# A minibinder at the helix and strand edge of a Stenotrophomonas endonuclease

The target, an endonuclease sequence from Stenotrophomonas: MAVYVVTWNLNREVNYASKRTAFLNHLNRHDNTADPNLETVRWISTNLSADALCEDLKLRIDANDAIFVARLANGSYSGFMRPATATWIAQRL

The starting binder, 88 residues long: QKKDKLYKLPKLKNPSELALDILEFVVKEQAEISKELGVPDDGNIFFKHGEKEFEITLVAKDEKELKVMEKLYKKVKKFIKEKIKELN

Here is the predicted structure of the unmutated complex.
Amino acid sequence: MAVYVVTWNLNREVNYASKRTAFLNHLNRHDNTADPNLETVRWISTNLSADALCEDLKLRIDANDAIFVARLANGSYSGFMRPATATWIAQRL
Amino acid sequence: QKKDKLYKLPKLKNPSELALDILEFVVKEQAEISKELGVPDDGNIFFKHGEKEFEITLVAKDEKELKVMEKLYKKVKKFIKEKIKELN
């Protein structure tokens, strides 16, 4: 199991609201958490590699959008965020 | 001019098991204190999860958070000191 930080940008197009809903519904199939103060960020816990996770999430974005996936490691992250978010991450590393 | 007040907690060395216990304690106690005082439970913490150290700093950004964080700081500091003592 690994914990990834995932961030994205969905371009504001005519169908933005439905695209955002579809993307988040797909992302929410993974064990994940959000922080309310980091609007385009999720942490995902999964057995997938970074490449496989990125390919899975790309199914719900298009050429105008962006996504980035990075694996977290102990000893290599800091934050200013909700304690619950920090705890979720620490529980799954 | 008001400035954020910082409450730096004792630093842990090699903290992997204790870090989770401390974070869980912070979440539980912050929720309880915030409910007791009628203040939203939406504050942030600074944390450093390093290879050989773990450290939390509580932050109070306004007067409502001051009361919450002072109380939380006392409880979490005591919890950490007790856990460090148990490692001796």

The site combines a target strand (Y77 to M81), the loops at either end, and a helix (P83 to Q91). The binder lays its first helix against the target helix and pairs its second strand with the target strand. All structures and binding effects here are computed, not measured, and may be mistaken. Each variant is compared with the baseline, the best design so far.

## Where helices and strands meet

How should a variant with L to Y at position 20 and L to A at position 23 rank against the baseline? Below it, by prediction. Binder L20 rests against target A90 and Q91, while L23 lies on target A86 and T87 and hydrogen bonds to T87 through the backbone. The variant finds no reliable placement, perhaps because these small target residues suit leucine's size and shape.

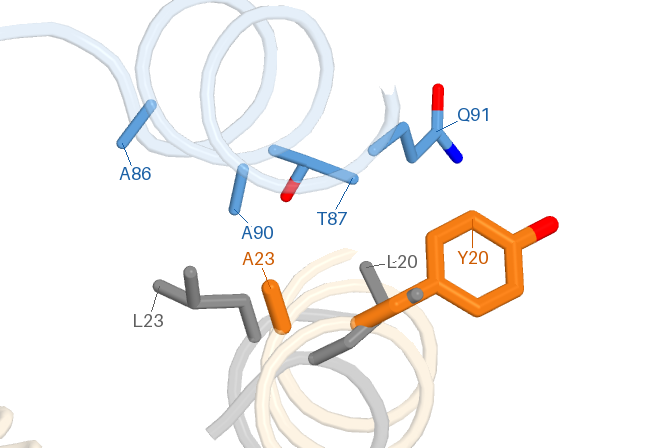
L to Y at 20 and L to A at 23 near A86, T87, A90 and Q91, with old side chains gray, new ones orange and target residues blue. Only one of the repeated predictions is pictured each time, with dashes for its possible hydrogen bonds; only those that persist from model to model count as bonds in the text.

Do L to M at position 23 and V to I at position 27 make a better or a worse binder? A worse one, as modelled. Binder V27 sits on target P83, near L23's patch. Both replacements stay hydrophobic, yet the complex becomes uncertain, so greasiness alone seems insufficient.

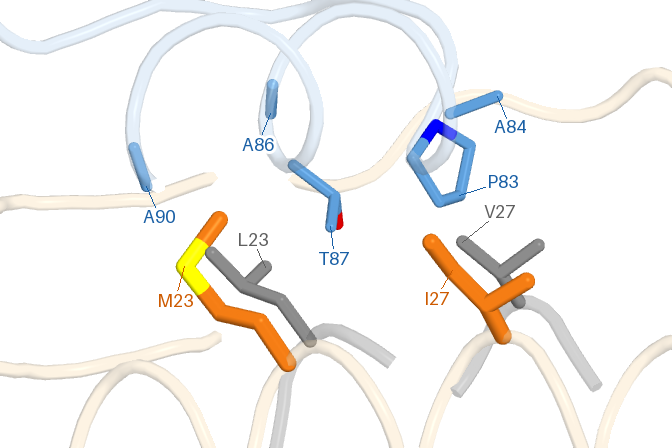
L to M at 23 and V to I at 27, with target P83, A86 and T87.

Does pairing E to D at position 24 with F to N at position 46 help or hurt? It is predicted to hurt. Binder E24 hydrogen bonds to target Q91, and F46 leans on target F80. Aspartate has less reach and asparagine has no ring, but without a trustworthy pose neither can be singled out.

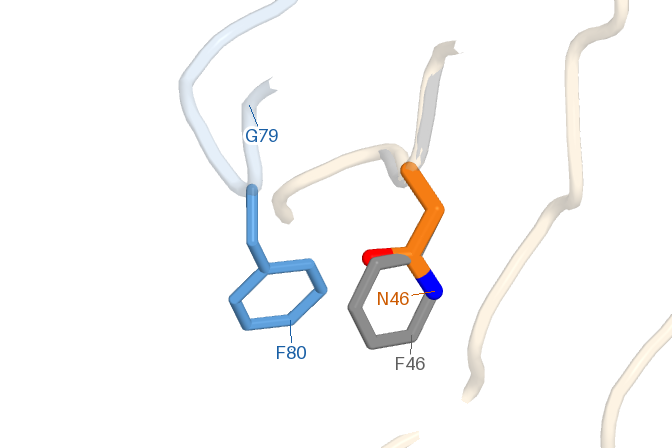
F to N at 46, with target G79 and F80.

Should L to M at position 20 and K to I at position 61 go into affinity maturation? No, they are expected to undermine binding, and the binder's position becomes unclear. Flexible methionine may fit target A90 and Q91 less well. Binder K61, in a loop, has no lasting target contact, so any effect there may be indirect.

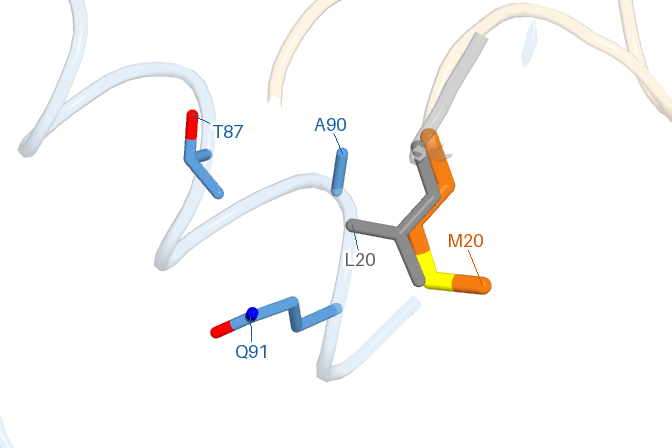
L to M at 20, with target T87, A90 and Q91.

With L to I at position 23 and I to N at position 45, does the binder gain or lose affinity? It loses predicted affinity and has no convincing pose. Binder I45 pairs its backbone with target M81 and covers P83, a nonpolar ring that asparagine probably suits poorly. Isoleucine at 23 also branches closer to the backbone, which helices tolerate less well.

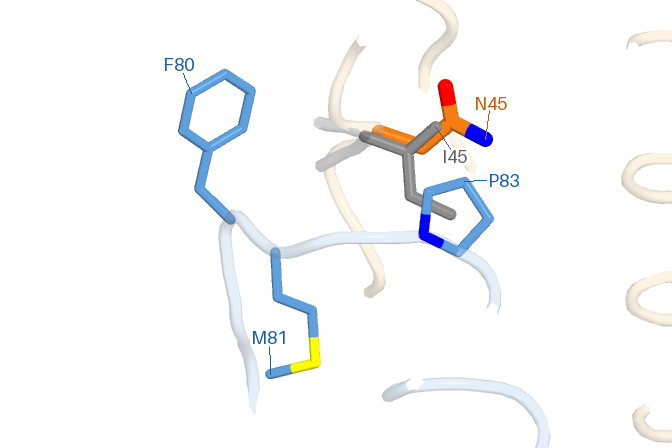
I to N at 45, with target F80, M81 and P83.

Would dropping the variant with L to V at position 23 and F to I at position 46 mean missing a better binder? No, computed binding declines. Valine may fall short of target A86 and T87, and isoleucine removes the ring beside target F80. No dependable complex emerges to separate these possibilities.

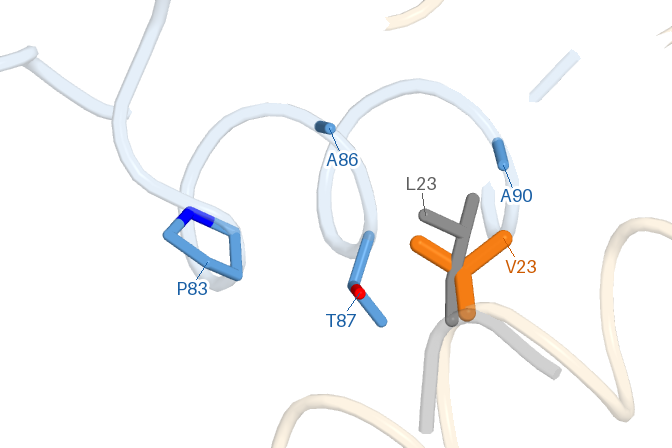
L to V at 23, with target A86, T87 and A90.

Where does N to T at position 44 with F to W at position 47 rank? Below the baseline in predicted binding, with an unresolved pose. Binder N44 hydrogen bonds to target N37 and the R82 backbone. Binder F47 pairs with target G79 and nestles among Y77, S78, M81 and A86, where tryptophan may be too bulky.

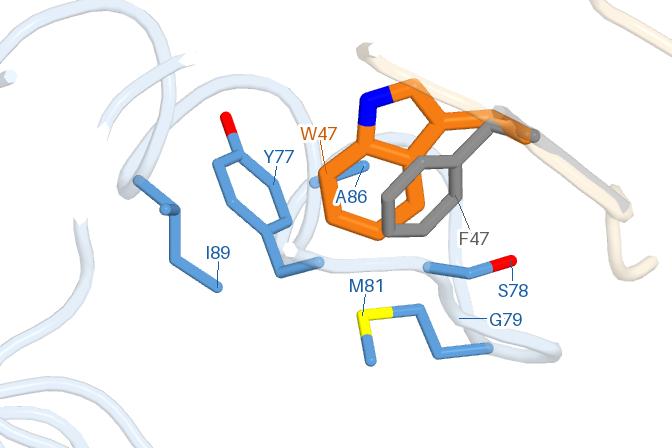
F to W at 47, with target Y77, G79, M81 and A86.

## Along the target strand and its loops

Do F to A at position 46 and H to N at position 49 make a better or a worse binder? A far better one, by prediction, and it becomes the baseline. Binder A46 only grazes target G79 and F80, and E51 stops resting against target G75. Binder N49 keeps histidine's hydrogen bonds to target Y77, still bonds to the G75 backbone, and adds bonds to N74 and the S76 backbone. Its compact amide plausibly suits this polar turn, although the replacements share the credit.

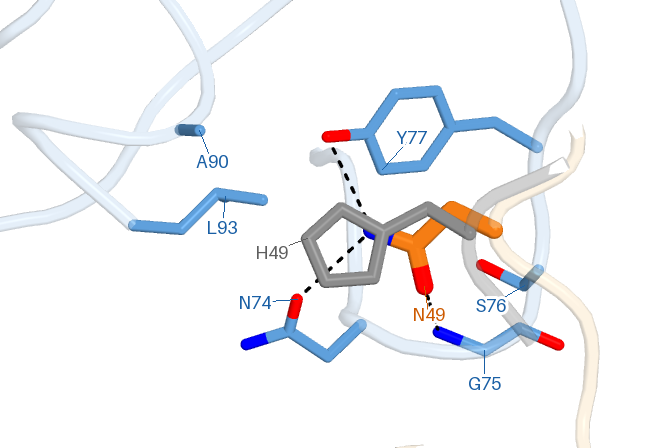
H to N at 49, with target N74, G75, S76 and Y77.

Does N to L at position 44 with N to H at position 49 help or hurt? It hurts modelled binding. Binder L44 trades a hydrogen bond to the target R82 backbone for contact with that residue, staying on F80 and M81. Binder H49 pairs with the backbone of target G75 to Y77 but misses N74, a possible cause.

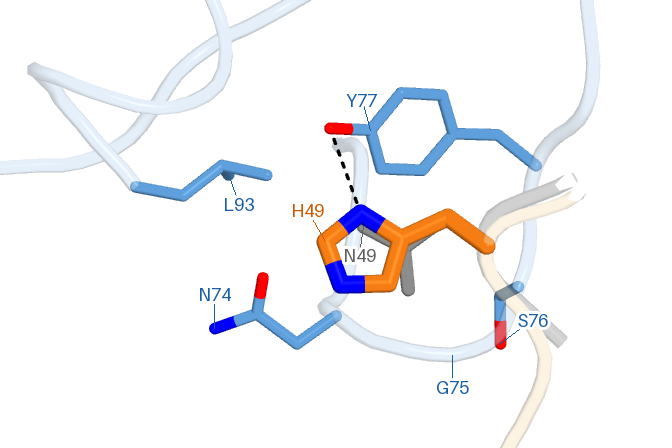
N to H at 49, with target N74, G75, S76 and Y77.

Do L to K at position 20 and V to A at position 59 belong in the maturation round? No, they weaken predicted binding. Binder K20 touches target Q91 but leaves A90, while A59, on the binder's third strand, still meets target F80. Both likely offer less hydrophobic cover.

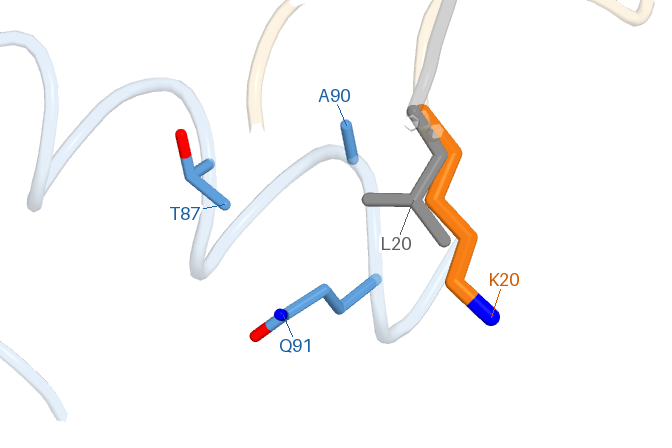
L to K at 20, with target A90 and Q91.

Is affinity gained or lost with N to L at position 44 and A to W at position 46? Neither; it is predicted to stay about the same, and the baseline stands. Binder L44 contacts target N37 and F80 to R82, and W46 lies against G79 and F80. Meanwhile binder F47's side chain withdraws from target S78, G79 and M81, so gains and losses may cancel.

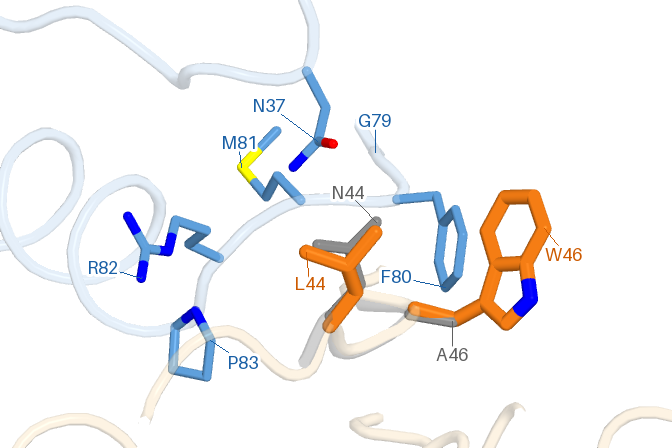
N to L at 44 and A to W at 46, with target N37, G79, F80, M81 and R82.

Would skipping G to A at position 43 with N to H at position 49 cost us a better binder? No, expected binding falls sharply. Binder H49 loses the hydrogen bonds to target N74 and G75. Alanine at 43 skims target R82 and P83 just as glycine does, though it might strain the binder's loop.

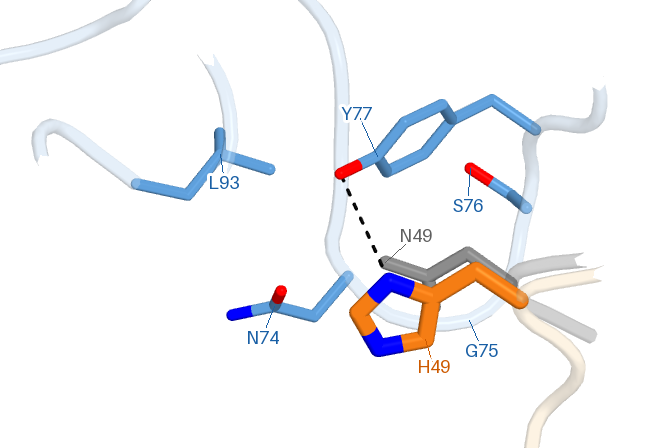
N to H at 49, with target N74, G75, S76 and Y77.

## Around both faces of the strand pair

How does L to M at position 23 with E to Y at position 51 rank? Far below the baseline, as computed, with no credible placement. In the baseline, binder E51 shares a backbone hydrogen bond with target G75. Every variant replacing L23 has fared badly, suggesting a close fit at target A86 and T87, though each carries another replacement.

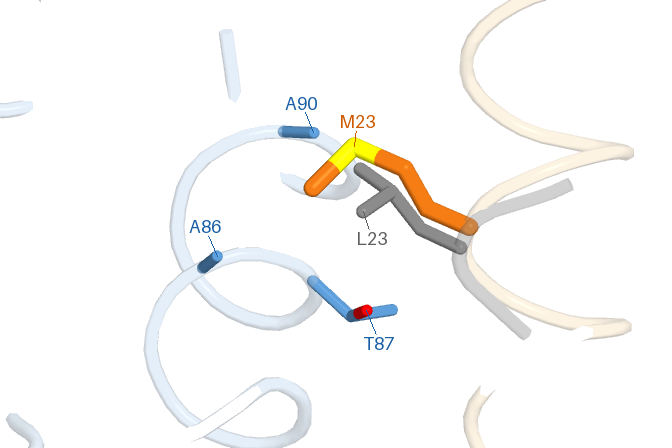
L to M at 23, with target A86, T87 and A90.

Is the binder better or worse with N to M at position 44 and N to D at position 49? Worse, by prediction. Binder M44 contacts target N37, F80 and M81 but drops the R82 bond. Binder D49 retains backbone pairing yet loses side-chain bonds to target N74 and Y77, perhaps because aspartate lacks asparagine's hydrogen bond donor.

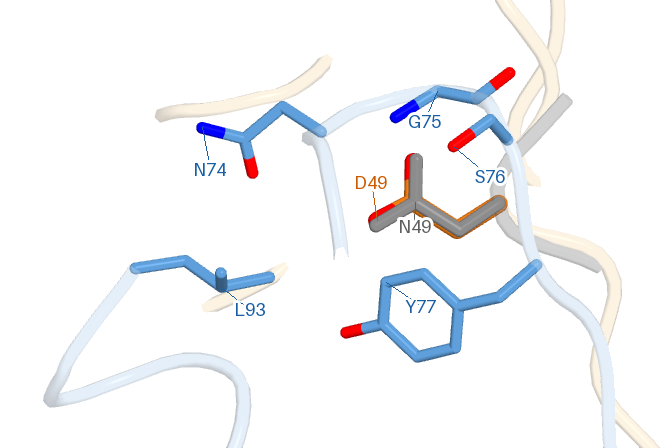
N to D at 49, with target N74, G75, S76 and Y77.

Do N to S at position 44 and V to M at position 59 help or hurt? They are modelled to hurt. Binder S44 stays on target F80 and M81 but gives up the R82 bond with no new contact in return. Binder M59 reaches target F80, as valine already does.

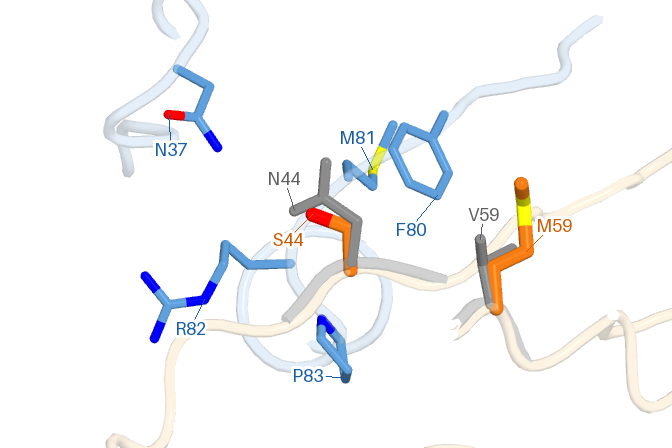
N to S at 44 and V to M at 59, with target F80, M81 and R82.

Should F to Y at position 47 and E to L at position 51 advance to maturation? No, they greatly reduce predicted binding. Binder Y47 keeps target Y77, A86 and the G79 backbone bond, but no longer presses against S78, G79 or M81. Binder L51 preserves the bond to target G75. The hydroxyl may be awkward to bury, but the contacts leave so large a drop unexplained.

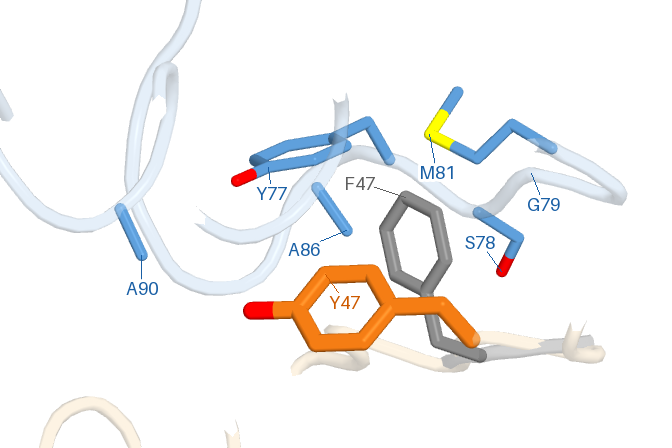
F to Y at 47, with target Y77, G79, M81 and A86.

Does the binder gain or lose affinity with V to I at position 26 and N to L at position 44? It gains predicted affinity and becomes the new baseline. Binder I26 stays on target P83, perhaps covering it more fully, and L44 lies across F80, M81 and R82. Binder F47's side chain again leaves target S78, G79 and M81, so that loss need not be costly. Since L44 also appears in worse and level variants, its partner seems to matter.

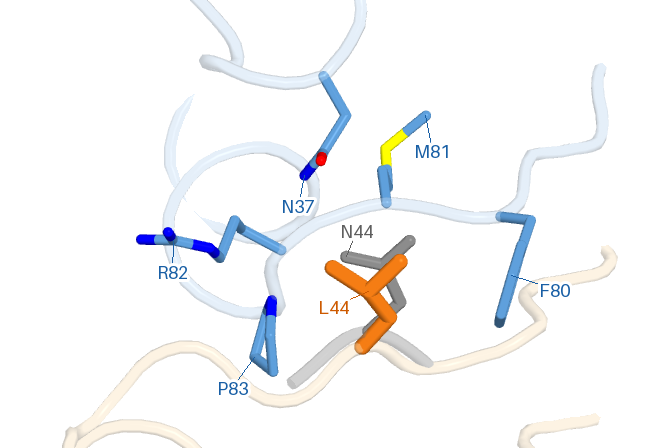
N to L at 44, with target F80, M81 and R82.

Would discarding A to R at position 46 with V to F at position 59 mean missing a better binder? No, computed binding drops steeply. Binder R46 only brushes target G79 and F80, and F59 still meets F80. Binder F47 and N49 even add contacts, so these do not explain the result; crowding or poorly placed charge might.

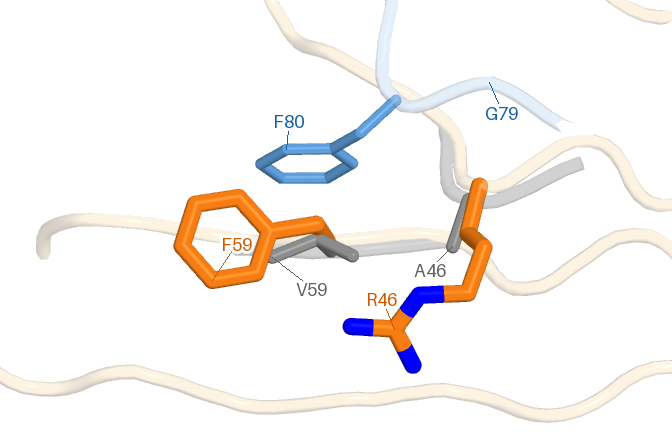
A to R at 46 and V to F at 59, with target G79 and F80.

Where do N to F at position 49 and G to N at position 50 leave the binder? Far below the baseline in predicted binding. Binder F49 rests on target G75 and keeps only its backbone bond to Y77, while N50 hardly reaches G75. Binder F47 regains target S78, G79 and M81, apparently too little to offset the lost polar network or the loop's lost glycine.

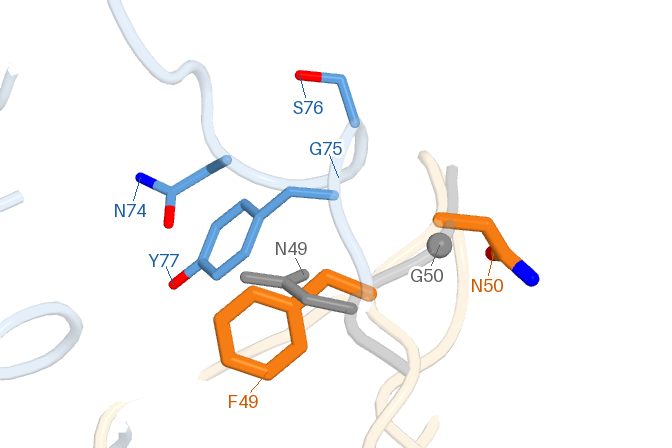
N to F at 49 and G to N at 50, with target N74, G75, S76 and Y77.

## What the target favors

The best design carries V to I at 26, N to L at 44, F to A at 46 and H to N at 49. Its modelled interface is confident, and it is predicted to bind far better than the start.

Its sequence: QKKDKLYKLPKLKNPSELALDILEFIVKEQAEISKELGVPDDGLIAFKNGEKEFEITLVAKDEKELKVMEKLYKKVKKFIKEKIKELN

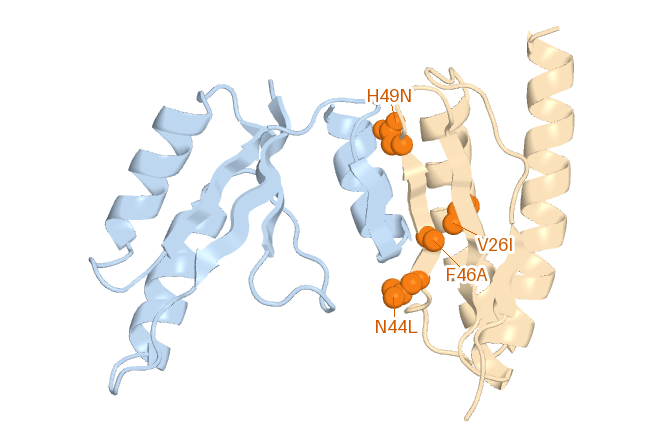
The final complex, with the target pale blue, the binder pale orange and side chains that differ from the start as orange spheres.

The predictions favor backbone pairing from binder positions 45, 47, 49 and 51 to the target strand and loop, with asparagine at 49 bonding to target N74, G75 and Y77. They favor aliphatic cover elsewhere: binder L20 and L23 on the target helix, I26, V27 and I45 around target P83, and L44 and V59 on target F80. Binder F47 remains against target Y77, E24 bonds to target Q91, and alanine suffices at 46.

They argue against replacing binder L20, L23, F47 or N49, against resizing V59, and against combining arginine at 46 with phenylalanine at 59. Because replacements always come in pairs, each single-position preference remains an inference.